Designing a minibinder for an AAA+ ATPase domain-containing protein from Ignavibacteria

Target sequence: MLESWPNGKRILIITGKVNSGKSSKLEKIIHQLNSAGKNVNGFISRGIFSGSNKTGYNLVNISTGAEYHLASTSPKKNFNLKQGSFYFNEEVFNYIYDNAKENLTADIIALDEIGHLELQNKGFYPFFKICLKDFEGKLLIVVRNSLLESVLRKFRIHNDSVIEKS

Starting binder sequence: QEDAAVVGGFRIKITFRDGMLYIAIFSPDSDDEDDVLLEIEMPRDTFLDESASGGASPAEELELARRFARRLVERLLERRREREEAEQ

Modelled complex:
């Protein structure tokens, strides 16, 4: 993948079903890019588990390694944006947006993942829009199979994207 | 090691424990410790490497963590000011 990042295509989309190893594939690609001397910025939503049960998400800032408690299965005052079984802390997404321009100095920006929240103009949406408009490097995003066509249509990125199945 | 600070009304707790750095930023509108706005964690060594301090003492490590937390609070304060201006 690194050796053949598509000519003329700005966006690489990793797609797959739930639990298809999309995040593991993304992390492998990020490691390969770093090993090739590329700077990768962006954000990963990493699941938090109790046994086999996912109880929340941390947001990982790729460039710093900091993890922000992003979502929980338990609602509370600052965790009240519901999507599916999870309650998200919008202050974490606000943090991403407030620091958007600092991320634009990288060679690649990675986002895991663009999904239901972003289709509703929430989550990574404001940051992703800035990346599409103002970032001159390459984008590496993760999208579920079931949402791929909706994401391509909403963001009008068909012609700029190569799809990689996980 | 634990440290507590108040910046712009936001309470901040910083803890170095078991090779990890933990930072919690609490709402200025509540004394409730369960009213946390941001919870951050990362490996201590990763934080210190990214801070590029080299050979930091424990007190210097704590000050670096305070600076990181203060930057987060500065963004929260800026957002609060923008909301107040928009409502006038």
């Amino acid at each position: 993948m690194l050796e053949s990042w598509p000519n003329g295509k700005r966006i690489l989309i990793i797609t797959g079903k739930v639990n298809s190893g999309k995040s593991s594939k993304l992390e492998k690609i990020i490691h390969q890019l770093n090993s090739a001397g590329k700077n990768v910025n962006g954000f990963i939503s990493r699941g938090i588990f109790s046994g086999s049960n996912k109880t929340g998400y941390n947001l990982v800032n790729i460039s710093t390694g900091a993890e922000y408690h992003l979502a929980s299965t338990s609602p509370k005052k600052n965790f009240n944006l519901k999507q599916g079984s999870f309650y998200f802390n919008e202050e974490v997404f606000n943090y991403i947006y407030d620091n958007a321009k600092e991320n634009l100095t990288a060679d690649i920006i990675a986002l895991d993942e663009i999904g239901h929240l972003e289709l509703q103009n929430k989550g990574f949406y404001p940051f992703f829009k800035i990346c599409l408009k103002d970032f001159e490097g390459k984008l590496l995003i993760v999208v579920r199979n079931s949402l791929l066509e909706s994401v391509l249509r909403k963001f009008r990125i068909h012609n700029d994207s190569v799809i990689e199945k996980s | 090691q634990e440290d507590a600070a108040v910046v712009g009304g936001f309470r901040i707790k910083i803890t170095f424990r078991d090779g990890m750095l933990y930072i919690a930023i609490f709402s200025p509108d509540s004394d409730d410790e369960d009213d946390v706005l941001l919870e951050i964690e990362m490996p201590r060594d990763t934080f210190l490497d990214e801070s590029a301090s080299g050979g930091a003492s424990p007190a210097e490590e704590l000050e670096l963590a305070r600076r990181f937390a203060r930057r987060l609070v500065e963004r929260l304060l800026e957002r609060r000011r923008e909301r107040e201006e928009a409502e006038q």

All structures and binding outcomes here are computed predictions, not laboratory measurements.

1. What happens when the starting binder receives D35E/E41H/R75N/R79N, in a loop, strand 4 and helix 2? The variant is predicted to bind more weakly, so the start remains the running best. Binder N75 only grazes the target, where arginine hydrogen-bonded to the backbone of target D98. Binder N79 loses arginine's salt bridge to D98 and its hydrogen bond to target N94. Binder E35 keeps the salt bridge to target K77 but drops the bond to target N78, while H41 removes a like-charge pairing with target E67. Shortening both arginines may be costly, but no single change can be blamed.

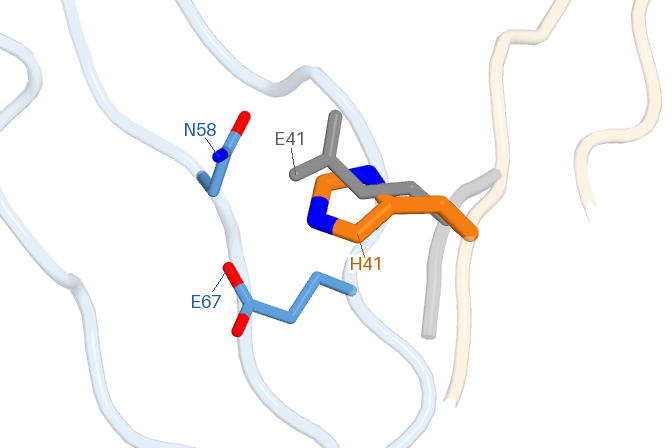
E41H beside target N58 and E67, with the old side chain gray, the new one orange and target residues blue. The close-ups each come from a single predicted structure, whose polar contacts are dashed; some don't hold up in repeat predictions, and the text doesn't count them.

2. How does L37V, in binder strand 4, affect the starting design? Predicted binding is essentially unchanged, and the change is not kept. Valine retains the backbone hydrogen bond to target N89 and adds contact with target E91. Elsewhere, binder D35 loses its salt bridge to target K77 but gains a backbone bond to target N78, so gains and losses may cancel.

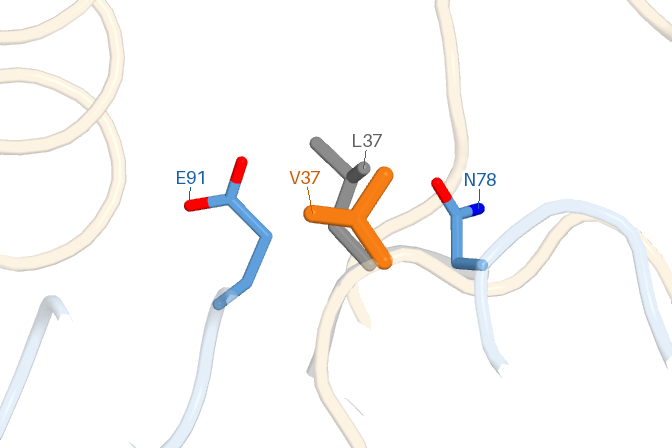
L37V with target N78 and E91.

3. What does E50Q do in binder helix 1? It brings a predicted gain and becomes the running best. Glutamate merely rested against target T64, whereas glutamine also hydrogen-bonds to that residue's backbone. An amide can donate a hydrogen bond, which a charged carboxylate cannot, and this plausibly suits the target loop.

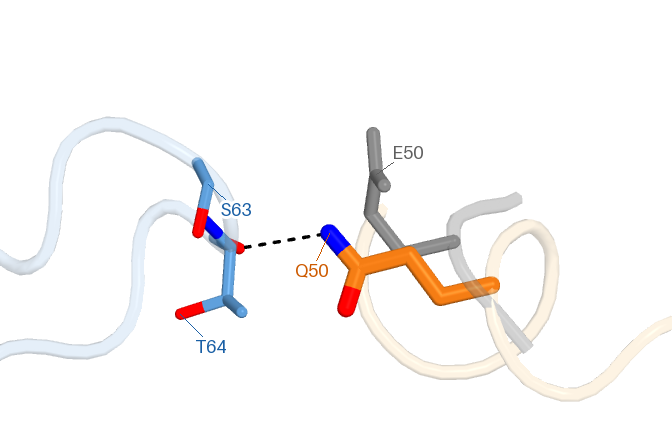
E50Q with target S63 and T64.

4. How does the running best respond to S27E/S57T/F68W/L72I, in two loop positions and helix 2? This variant is predicted to bind more tightly, and all four changes are carried forward. Binder E27 hydrogen-bonds to target N78, which serine did not, although binder D35 loses its own bond there. Binder F68 only brushed target Y68, while the larger W68 lies against target A66. Binder I72 meets target Y95 as leucine did, and position 57 makes no lasting contact either way. The added polar and nonpolar contacts could both help, but this variant cannot separate them.

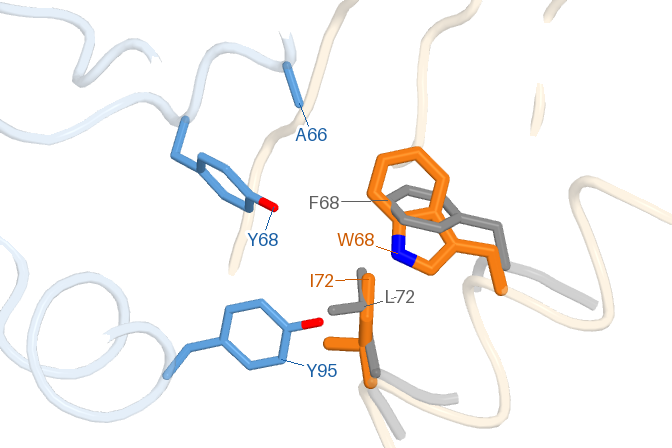
L72I and F68W with target A66, Y68 and Y95.

5. What does L37V do on this updated binder? Predicted binding is improved, making this the running best. Valine again keeps the backbone bond to target N89 and touches target E91. This time binder R80 gains a salt bridge to E91 and binder D35 regains contact with target K77, although binder E27 comes close to the like-charged E91. Valine's branched shape suits strands, but the contrast with variant 2 suggests that its value depends on the surrounding residues.

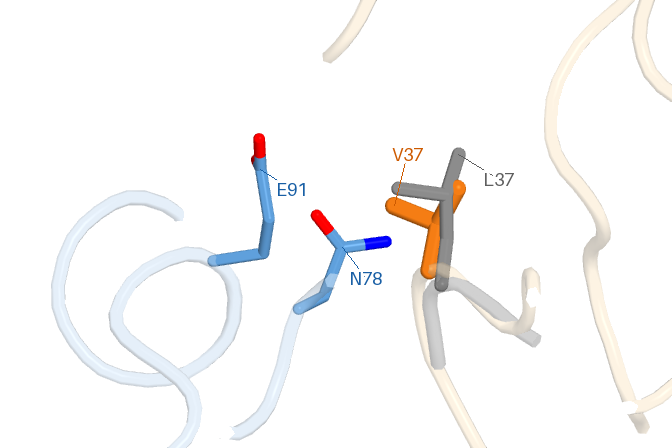
L37V with target N78 and E91.

6. Does R83Q, late in binder helix 2, make a difference? Predicted binding stays about level, and the running best stands. Neither arginine nor glutamine holds a consistent contact with the target here, so the charge probably has little to contribute.

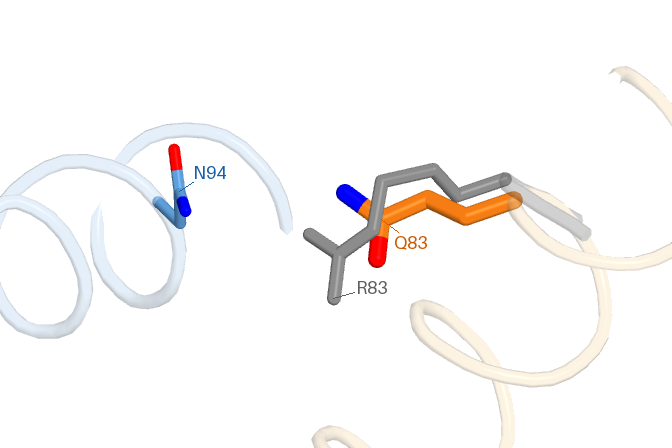
R83Q with target N94.

7. What follows from I40V in binder strand 4? There is no clear predicted gain or loss, and isoleucine stays. Valine sits against target Y68 just as isoleucine does. Both are branched and hydrophobic, and the aromatic ring apparently accepts the slightly smaller partner.

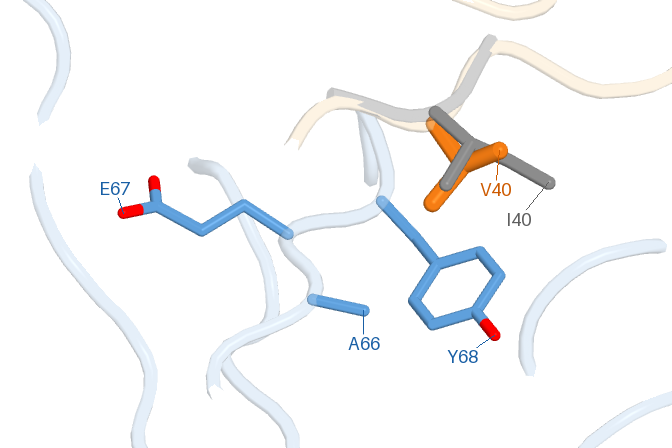
I40V with target A66, E67 and Y68.

8. And what follows from I40N at the same position? The variant is predicted to bind far more weakly and is set aside. Asparagine still reaches target Y68, but binder L38 loses contact with target E91, and binder R75 with target Y95. Since valine is tolerated, the likely problem is polarity: an amide is costly to shield from water against a ring, and asparagine is also less suited to a strand.

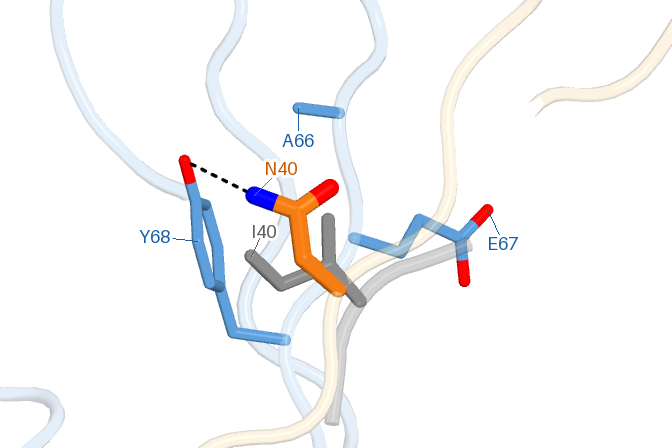
I40N with target A66, E67 and Y68.

9. How does E39Q fare in binder strand 4? Predicted binding is much the same, so the running best is retained. Glutamine reproduces glutamate's interactions with target H69, including the side-chain hydrogen bond and the pairing of backbones. The position seems to work without a negative charge.

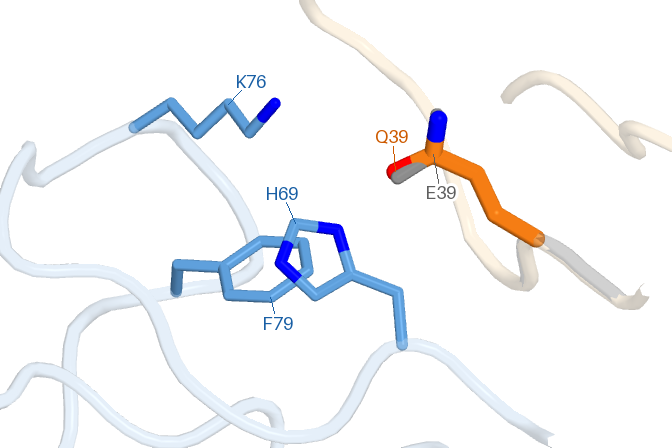
E39Q with target H69, K76 and F79.

10. What does the charge reversal E41K do in binder strand 4? It leaves predicted binding about where it was and is not adopted. Lysine lies against target E67 and removes the like-charge pairing, but forms no salt bridge. The backbone hydrogen bond to E67 persists, suggesting that the main chain matters more here than the charge.

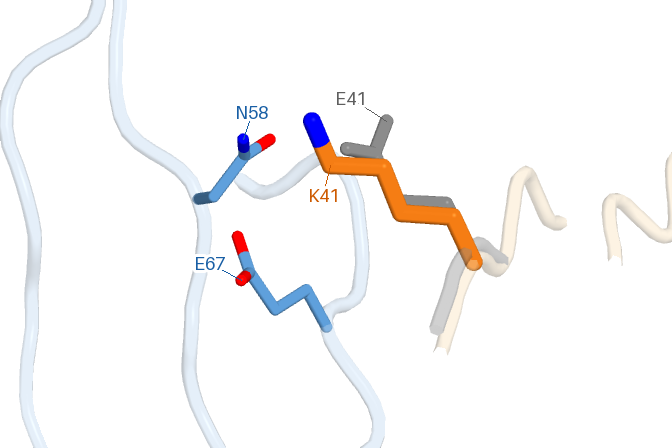
E41K with target N58 and E67.

11. What is the effect of D34E/L38M/E41Q/R75S, across a loop, strand 4 and helix 2? Together they leave predicted binding effectively unchanged, and none is kept. Binder S75 still touches target Y95 but gives up arginine's hydrogen bonds to target D98 and N99 and its salt bridge to target E102. Binder M38 trades contact with target E91 for Y68 while staying against V92 and Y95. Binder Q41 keeps the backbone pairing, and E34 remains at the fringe. The polar contacts of R75 appear dispensable, though the other changes could be compensating.

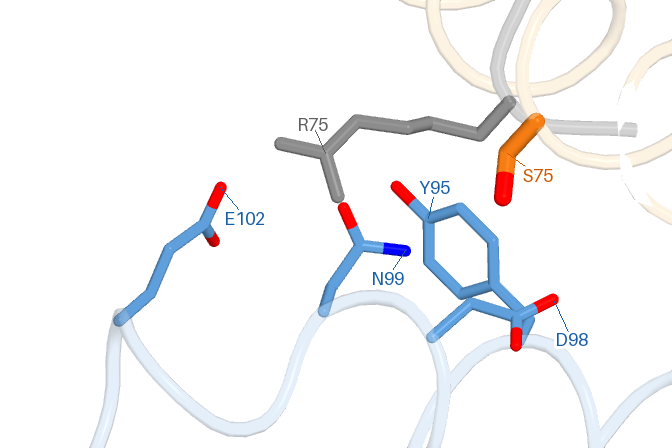
R75S with target Y95, D98, N99 and E102.

12. What comes of V37L/I40H/M42Y/R79N, in binder strand 4 and helix 2? The result is a large predicted loss, and the running best stays. The variant cannot be placed reliably on the target, so its contacts are unknown. The changes replace residues that met target E91, Y68, A66 and D98, respectively. Polar histidine at position 40 is a suspect, given variant 8, and R79N also appeared in variant 1, but neither is isolated.

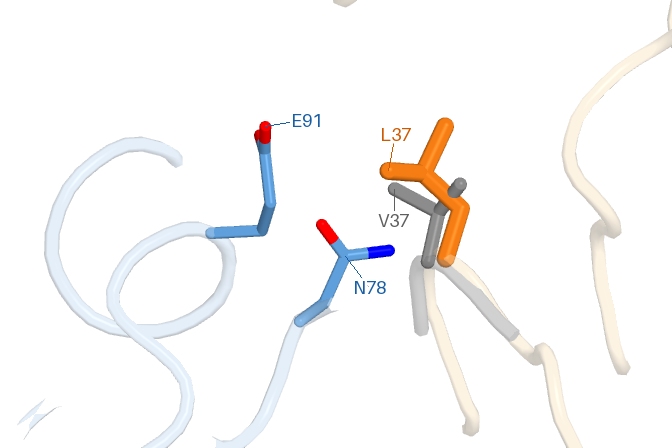
V37L with target N78 and E91, the variant overlaid on the earlier design's pose.

13. How does T46N play out in binder helix 1? Predicted binding hardly moves, and threonine is retained. Asparagine hydrogen-bonds to the backbone of target T64, which threonine only skimmed, and binder M42 gains contact with T64 too. However, binder W68 loses contact with target A66, and binder R79 fits less closely against target D98. These shifts may offset the new bond.

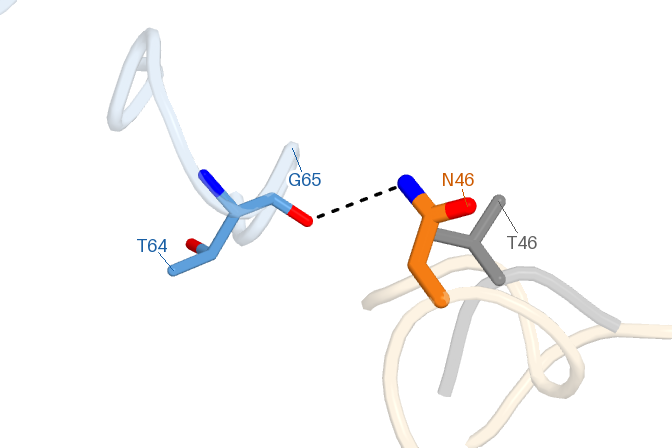
T46N with target T64 and G65.

14. What does W68V do in binder helix 2? Predicted binding is reduced, so tryptophan stays. Tryptophan reached target A66, whereas valine makes no sustained contact with the target. Binder R75 and R79 gain salt bridges to target D98 and E91, respectively, but R75 leaves target Y95. Bulk at this position probably helps fill the space between the binder helix and the target strand.

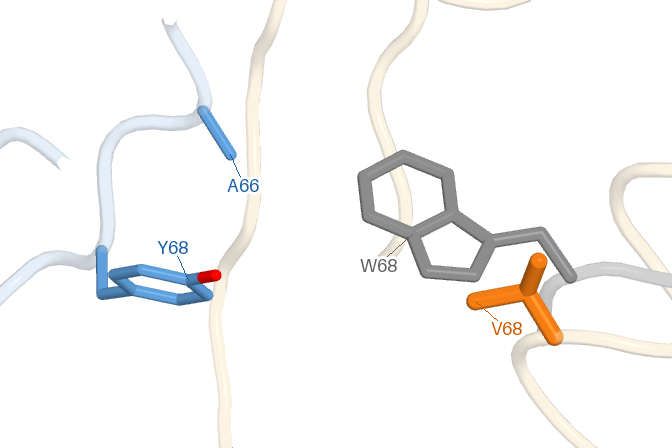
W68V with target A66 and Y68.

15. What happens with R75Y in binder helix 2? The variant is predicted to bind about as tightly as the running best and does not replace it. Tyrosine loses the bond to target N99 and the salt bridge to target E102. Instead it lies against target Y95 and D98 and hydrogen-bonds to D98 and the backbone of N94 and Y95. A ring with a hydroxyl can apparently stand in for arginine along this helix.

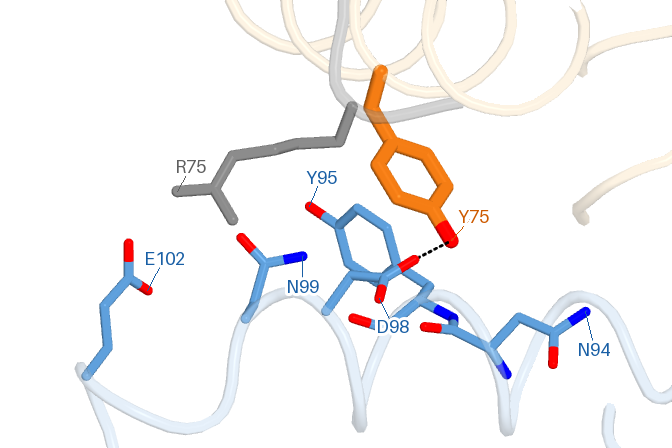
R75Y with target N94, Y95, D98, N99 and E102.

The best design overall is variant 5, which carries S27E/L37V/E50Q/S57T/F68W/L72I. It is predicted to bind far more tightly than the start, with a confidently modelled interface.

Final binder sequence: QEDAAVVGGFRIKITFRDGMLYIAIFEPDSDDEDDVVLEIEMPRDTFLDQSASGGATPAEELELARRWARRIVERLLERRREREEAEQ

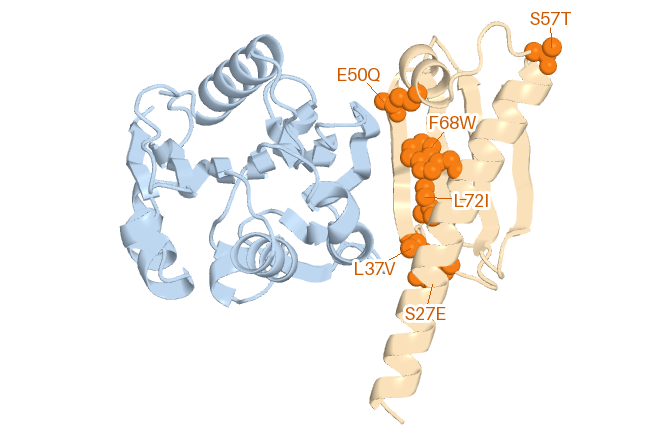
The whole final complex, with the target pale blue, the binder pale orange and side chains that differ from the start as orange spheres.

The predictions favor a binder strand that pairs with the target's backbone at E67 and H69, through binder positions 41 and 39, with some freedom of charge at both. The clearest side-chain preference is a branched hydrophobic residue, isoleucine or valine, at binder position 40 against target Y68. Nonpolar residues at binder 38 and 72 cover target Y95, and tryptophan at binder 68 reaches target A66.

Around this center, the predictions favor glutamine at binder 50 to bond with the backbone of target T64 and, in the final setting, valine at binder 37 beside target E91. Binder E27 bonds to target N78, while R79 and R80 pair with target D98 and E91, though their separate contributions are untested. Binder position 75 accepts arginine or tyrosine, and position 83 seems to matter little. The predictions argue against a polar residue at binder 40 or a small one at 68, and more tentatively against shortening R79 to asparagine.